Researcher: The target is the heavy-metal-associated domain-containing protein from Bizionia myxarmorum.

Target sequence: MRLTNSLNFNHYIMIDTYTISGMTCSGCKKSVEEALLKLEAIDAVNINLETAEAKITMNKKVEMAILQDALSGSYTISKKEKSHIFKRFKI

Starting antibody Fv, with heavy (HC) and light (LC) chains each numbered sequentially: VH: EVKLVESGGGLVQPGGSLSLSCAASGFTFSDYTMTWVRQPPGKALEWLALIRRKKKRETTEYSASVKGRFTISRDNSQSILYLQMNALRAEDSATYYCTRLDNGIDALDYWGQGTTLTVSS VL: DIQMTQSPASLSVSVGETVTITCRATKNVYKMLAWYQQKQGRSPQLLVYAADNLADGVPSRFSGSGSGTQFSLRINSLQSEDFGNYYCQHVYGPPYTFGGGTKLEIK

All structures and binding changes here are a computational model's predictions, not experimental observations.

LC Tyr30, in CDR-L1, lies against target Ala65, Ile66 and Asp69, hydrogen bonding to the Ala65 backbone and to Asp69. Should LC Tyr30Glu be considered a gain-of-binding variant?

Modeller: No, it is predicted to lose a great deal of binding, and no reliable bound arrangement emerges. Glutamate probably fails to cover this helical patch, and it brings a negative charge near Asp69.

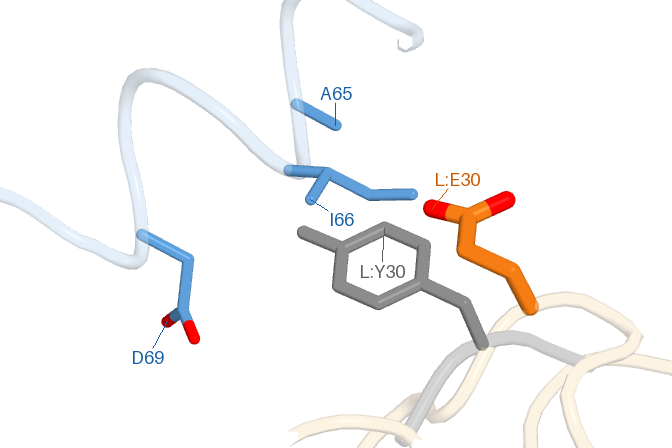
LC Tyr30Glu by target Ala65, Ile66 and Asp69, with the old side chain gray, the new one orange and target residues blue. Here and below, any dashes link polar atoms that lie close in one sampled model; a bond that most other predictions lack is treated as absent in the text.

Researcher: HC Lys55, in CDR-H2, grazes target Asn10, Ile13 and Asp43. Is HC Lys55Leu a downgrade from the reference, our best design so far?

Modeller: No, essentially a lateral move in the predictions. Leucine settles against Asp43, but the lysine's charge apparently contributes little, so the starting design remains the reference.

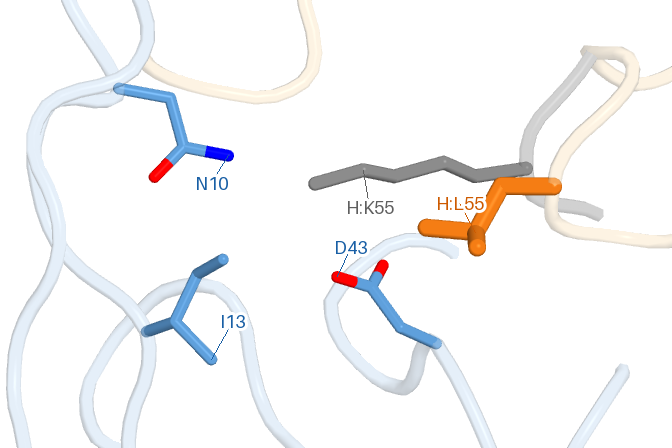
HC Lys55Leu with target Asn10, Ile13 and Asp43.

Researcher: LC Asp56, in CDR-L2, has no lasting contact with the target. Assess whether LC Asp56Ser damages binding.

Modeller: It doesn't; predicted binding is stable. The binder repositions and serine brushes target Arg2 and Leu3, probably too lightly to matter.

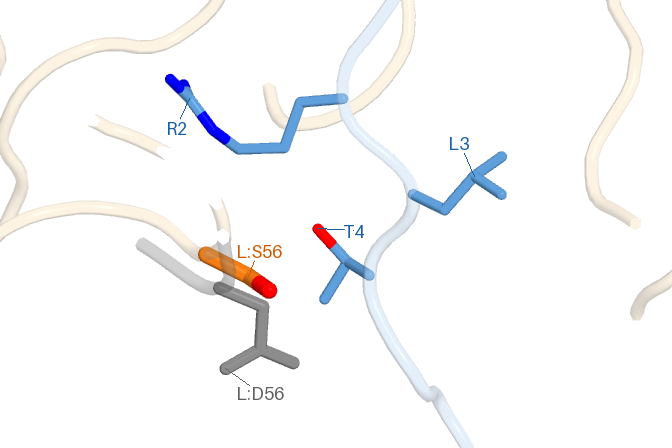
LC Asp56Ser with target Arg2, Leu3 and Thr4.

Researcher: Is LC Asp56Gly, removing that same unengaged side chain altogether, expected to increase affinity?

Modeller: No; no change is expected. The binder sits differently, but glycine also stays clear of the target, suggesting that the acid is dispensable.

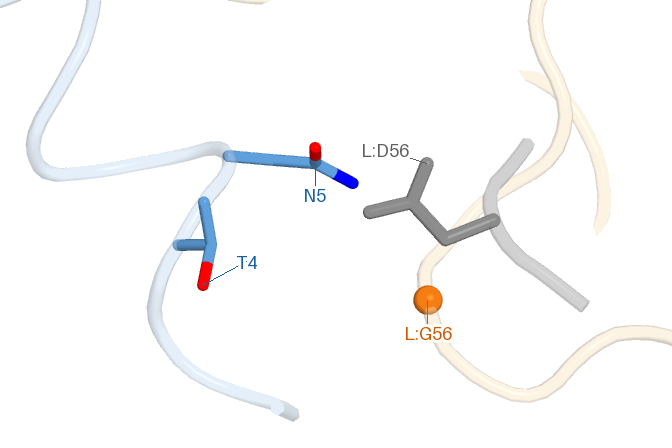
LC Asp56Gly with target Thr4 and Asn5.

Researcher: HC Gly104, in CDR-H3, lightly touches target Phe9 and Lys60. Any binding penalty from HC Gly104Arg?

Modeller: None predicted, and no bonus either. Arginine only skims Lys60, so the long side chain seems to find room without finding a partner.

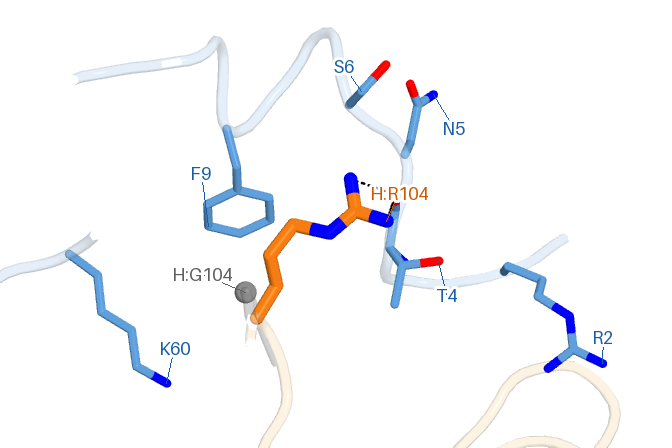
HC Gly104Arg with target Arg2, Thr4, Asn5, Ser6, Phe9 and Lys60.

Researcher: HC Arg100, also in CDR-H3, doesn't consistently reach the target. If we introduced HC Arg100Leu, should we expect the binder to improve?

Modeller: No, expect no meaningful change. Leucine makes glancing contact with target Leu7, which presumably buries too little surface to help.

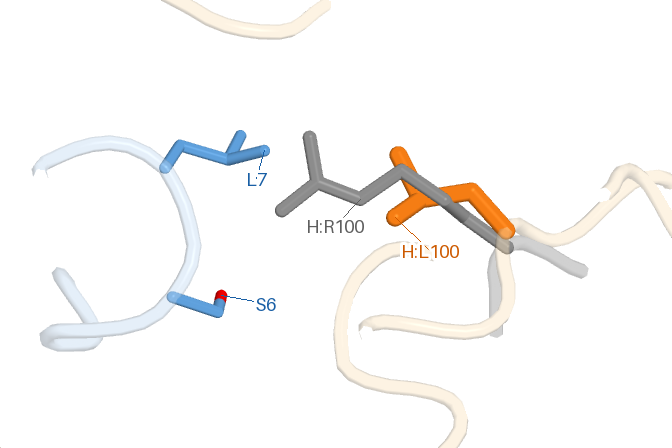
HC Arg100Leu with target Ser6 and Leu7.

Researcher: LC Tyr30 still covers target Ala65, Ile66 and Asp69 and makes its hydrogen bonds. Should LC Tyr30Arg count as a gain-of-binding variant?

Modeller: No, it is predicted to lose binding, though less severely than glutamate. Arginine rests on Ile66 and forms a salt bridge with Asp69, but gives up Ala65. Elsewhere, HC Arg52 gains a hydrogen bond to the target's Lys38 backbone, and LC Tyr92 meets Asp69. These additions apparently cannot make up for the ring.

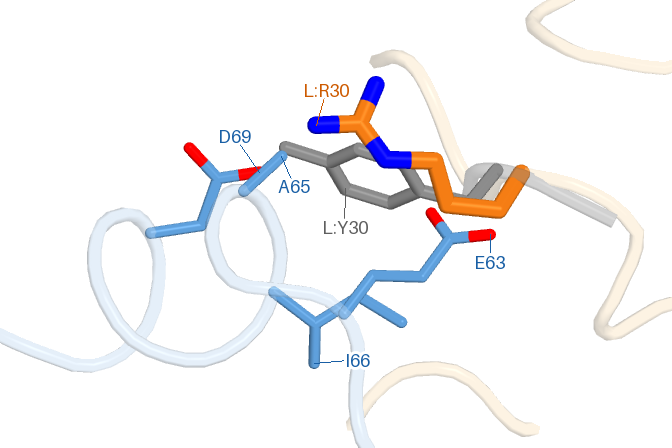
LC Tyr30Arg with target Glu63, Ala65, Ile66 and Asp69.

Researcher: HC Tyr32, in CDR-H1, has no persistent target partner. We would like to know whether HC Tyr32Pro is a downgrade from the reference.

Modeller: No, the predictions make it a lateral move. Proline finds no partner either. The binder moves and HC Arg53 loses its hydrogen bond to the target's Glu40 backbone; the contacts don't explain why that costs nothing evident.

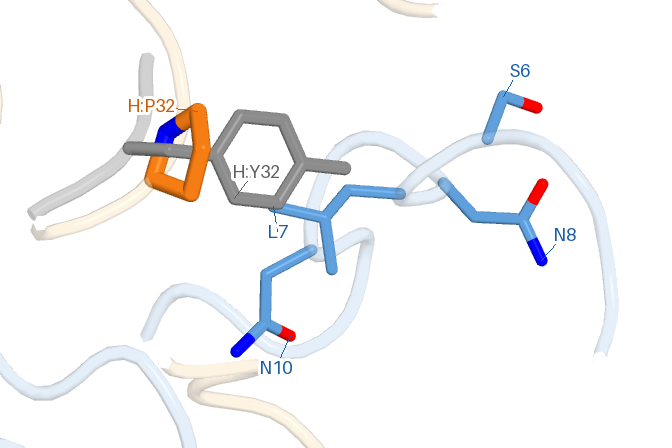
HC Tyr32Pro with target Ser6, Leu7, Asn8 and Asn10.

Researcher: LC Asp56 remains out of steady reach of the target. Assess whether LC Asp56Tyr damages binding.

Modeller: It doesn't; modelled binding holds level. The placement changes again, yet even tyrosine establishes no contact. With serine, glycine and tyrosine all neutral, this position probably lies outside the working interface.

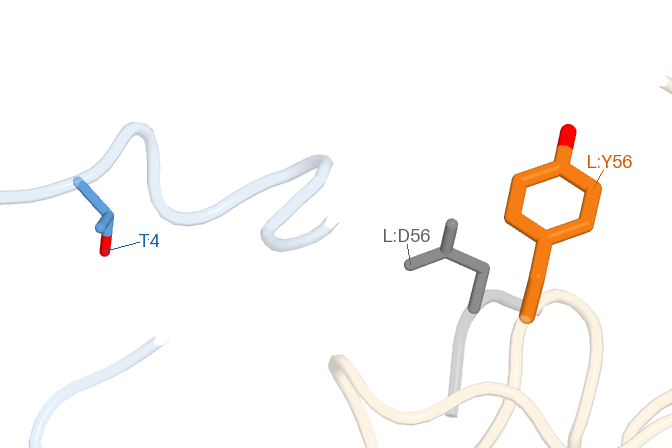
LC Asp56Tyr with target Thr4.

Researcher: HC Lys56, in CDR-H2, hydrogen bonds to the backbone of target Leu37, Leu39 and Ile42, and leans on Ile42. Is HC Lys56Phe expected to increase affinity?

Modeller: No; a large decrease is expected, and the complex cannot be placed with confidence. Lysine's ammonium group can donate to several carbonyls where the target's helix turns into a loop. Phenylalanine cannot, which likely removes an anchor.

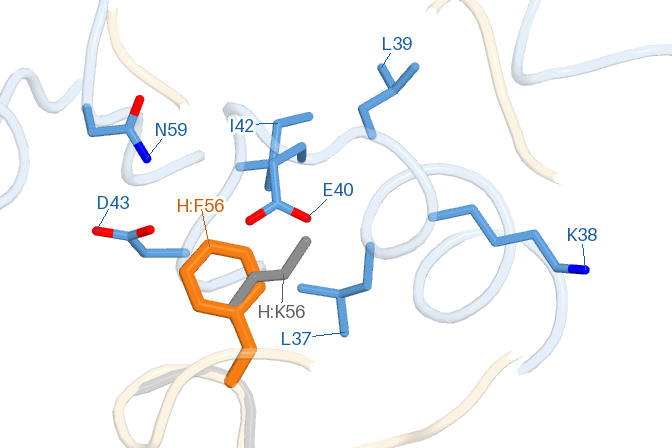
HC Lys56Phe laid onto the earlier design's pose, with target Leu37, Lys38, Leu39, Glu40, Ile42, Asp43 and Asn59.

Researcher: LC Tyr30 contacts target Ala65, Ile66 and Asp69, with hydrogen bonds to the first and last. Any binding penalty from LC Tyr30Phe?

Modeller: None; it's a predicted bonus, and this variant becomes the reference. Phenylalanine keeps contact with all three residues while losing the hydrogen bonds. The ring seems to be what matters, and the hydroxyl's bonds may not repay the cost of stripping water from it.

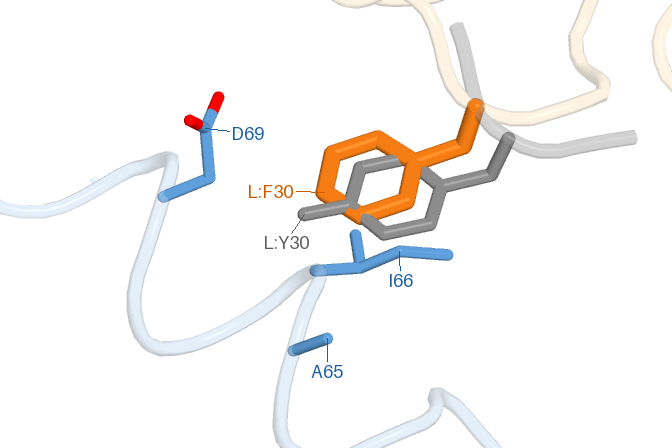
LC Tyr30Phe with target Ala65, Ile66 and Asp69.

Researcher: In this reference, HC Gly104 hydrogen bonds through its backbone to target Lys60. With HC Gly104Leu, should we expect improvement?

Modeller: No, expect no meaningful change. Leucine keeps that bond and adds nothing. A main-chain interaction needs no particular side chain, which fits arginine being tolerated too.

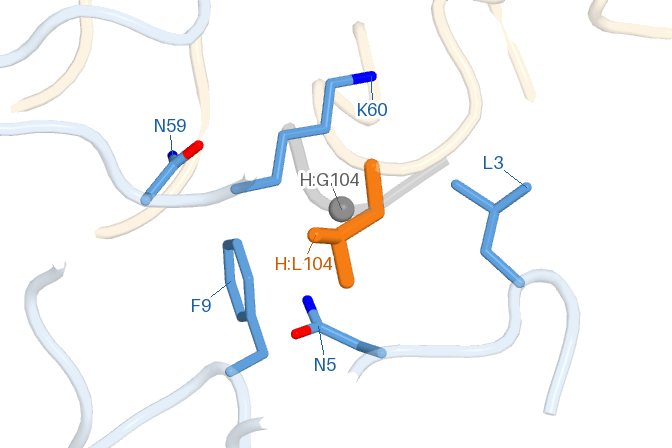
HC Gly104Leu with target Leu3, Asn5, Phe9, Asn59 and Lys60.

Researcher: HC Arg52, in CDR-H2, forms a salt bridge with target Glu40 in the starting design, but now only grazes Leu37, Lys38 and Glu40. Is HC Arg52Leu a gain-of-binding variant?

Modeller: No, predicted binding falls sharply, leaving no trustworthy bound structure. Such light contacts don't explain so large a loss. Arginine may supply useful positive charge near Glu40 or support its own loop.

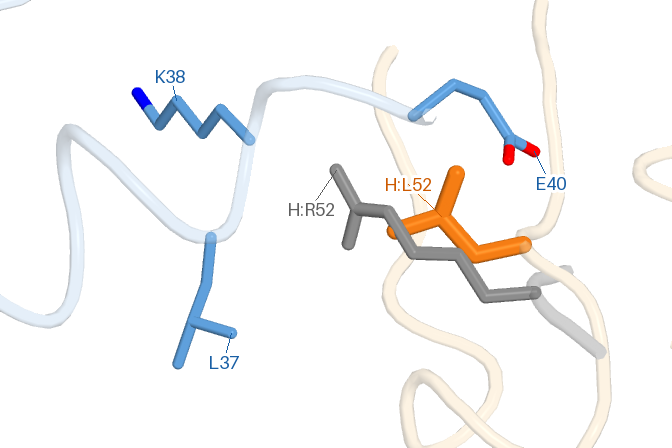
HC Arg52Leu with target Leu37, Lys38 and Glu40.

Researcher: HC Lys55 now just brushes target Ile13 and Asp43. Should HC Lys55Val be considered a downgrade from the reference?

Modeller: No, essentially a lateral move by prediction. The binder resettles with valine faintly touching Asp43. Like the leucine variant, this suggests a peripheral position with no need for charge.

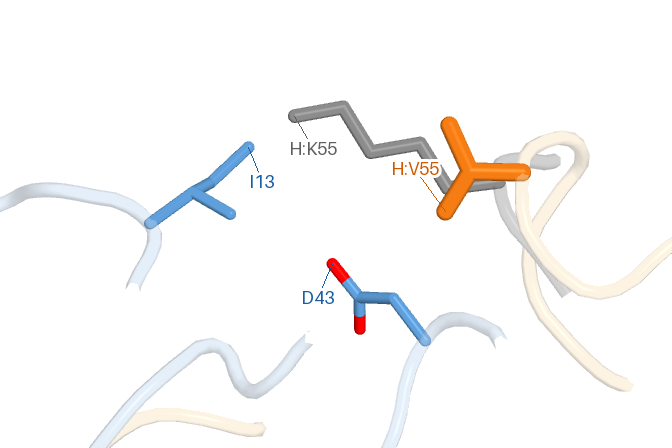
HC Lys55Val with target Ile13 and Asp43.

Researcher: LC Phe30 sits against target Ala65, Ile66 and Asp69. Assess whether LC Phe30Lys damages binding.

Modeller: It does; predicted binding suffers badly, and no dependable arrangement is found. Lysine could in principle pair with Asp69, but charges of either sign fare worse here than rings. The patch probably needs a broad, flat, nonpolar face.

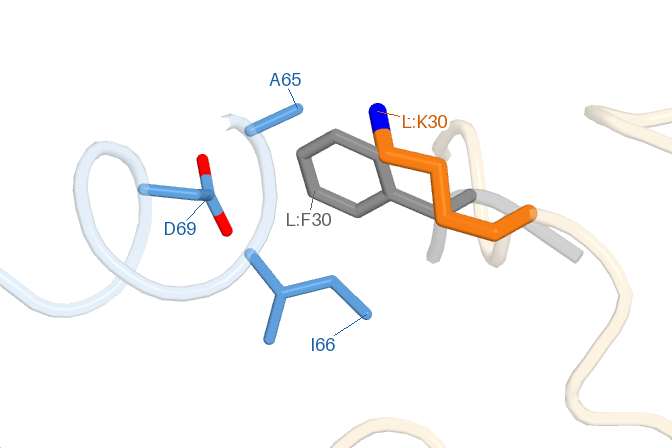
LC Phe30Lys with target Ala65, Ile66 and Asp69.

Researcher: HC Asn103, in CDR-H3, rests against target Glu40 and hydrogen bonds through its backbone to Lys60. Is HC Asn103Ser expected to increase affinity?

Modeller: Yes, an increase is expected, and the edit joins LC Tyr30Phe in the reference. Serine keeps both interactions and adds a hydrogen bond to target Asn59. The binder also adjusts its position, and HC Asp31 gains a hydrogen bond to target His11. The smaller polar side chain may fit better between these target loops.

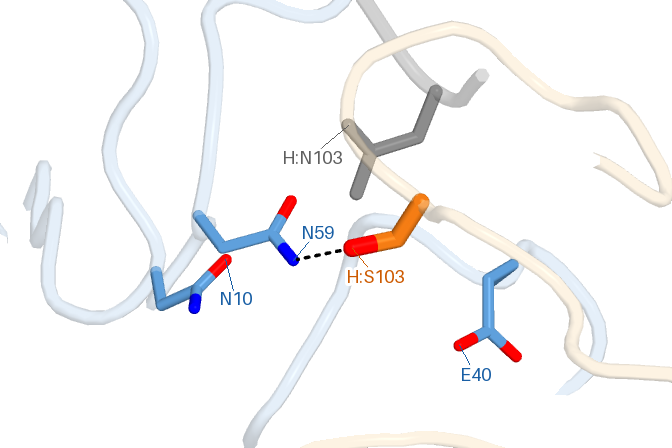
HC Asn103Ser with target Asn10, Glu40 and Asn59.

Researcher: LC Gly93, in CDR-L3, makes no sustained contact with the target. Any binding penalty from LC Gly93Leu?

Modeller: None; the prediction is a bonus, so this edit is carried into the reference too. Leucine nestles against target Lys38 and Leu39, and neighbouring LC Tyr92 now reaches Leu39. Burying this nonpolar surface, presumably including the lysine's hydrocarbon stem, seems to outweigh losing the bond between HC Asp31 and target His11.

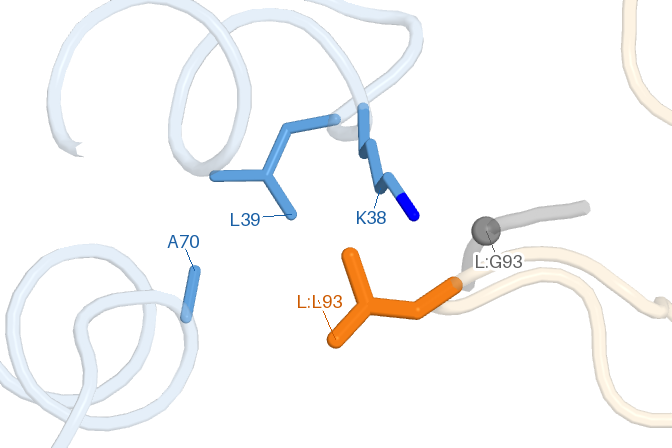
LC Gly93Leu with target Lys38, Leu39 and Ala70.

Researcher: HC Lys56 still bonds to the backbone of target Leu37, Leu39 and Ile42 and lies against Ile42. If we introduced HC Lys56Leu, should we expect improvement?

Modeller: No, expect a steep decline. The binder is displaced, leucine lies against target Asp43, and HC Lys55 gains contact and a salt bridge with that same residue. As with phenylalanine, the likely cause is the missing hydrogen bond donor, and the new charge pair doesn't compensate.

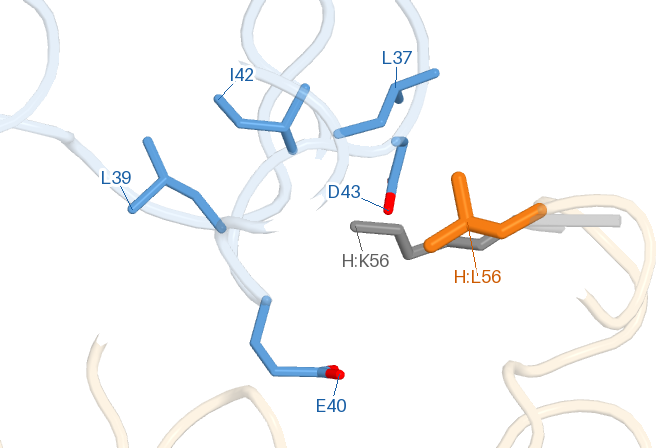
HC Lys56Leu with target Leu37, Leu39, Glu40, Ile42 and Asp43.

Researcher: Which design is best overall?

Modeller: The one combining LC Tyr30Phe, HC Asn103Ser and LC Gly93Leu. It is predicted to bind far better than the starting design, with a confidently modelled interface.

Its sequence is: VH: EVKLVESGGGLVQPGGSLSLSCAASGFTFSDYTMTWVRQPPGKALEWLALIRRKKKRETTEYSASVKGRFTISRDNSQSILYLQMNALRAEDSATYYCTRLDSGIDALDYWGQGTTLTVSS VL: DIQMTQSPASLSVSVGETVTITCRATKNVFKMLAWYQQKQGRSPQLLVYAADNLADGVPSRFSGSGSGTQFSLRINSLQSEDFGNYYCQHVYLPPYTFGGGTKLEIK

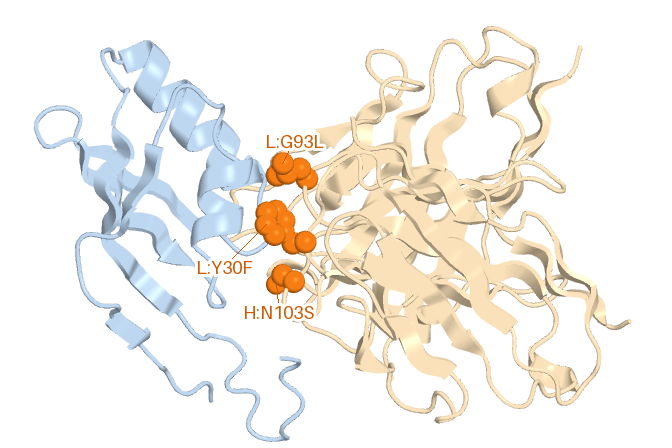
The whole final complex, with the target pale blue, the binder pale orange and side chains that differ from the start as orange spheres.

Researcher: What does this target want from a binder?

Modeller: The predictions favor a polar grip from the heavy chain beside nonpolar coverage from the light chain. HC Lys56 donates hydrogen bonds to the backbone of target Leu37, Leu39 and Ile42, and HC Arg52 is worth keeping despite its light contacts. HC Ser103, small and polar, touches target Glu40 and bonds to Asn59 and Lys60.

Other contacts appear in the model but are untested by edits. HC Arg53 pairs with target Glu40 and Asp43, HC Thr33 and HC Leu101 also engage Glu40, HC Ile105 meets Arg2, and HC Asp106 pairs with Lys60. LC Tyr92 reaches target Leu39, Asp69 and Ala70.

At LC position 30, the predictions favor an aromatic ring, preferably phenylalanine, over target Ala65, Ile66 and Asp69. At LC position 93, they favor leucine's nonpolar bulk against target Lys38 and Leu39.

They argue against charged residues at LC position 30, even with a salt bridge on offer, and against nonpolar replacements at HC positions 52 and 56. The edits tried at HC positions 32, 55, 100 and 104 and LC position 56 are tolerated, but offer no predicted gain.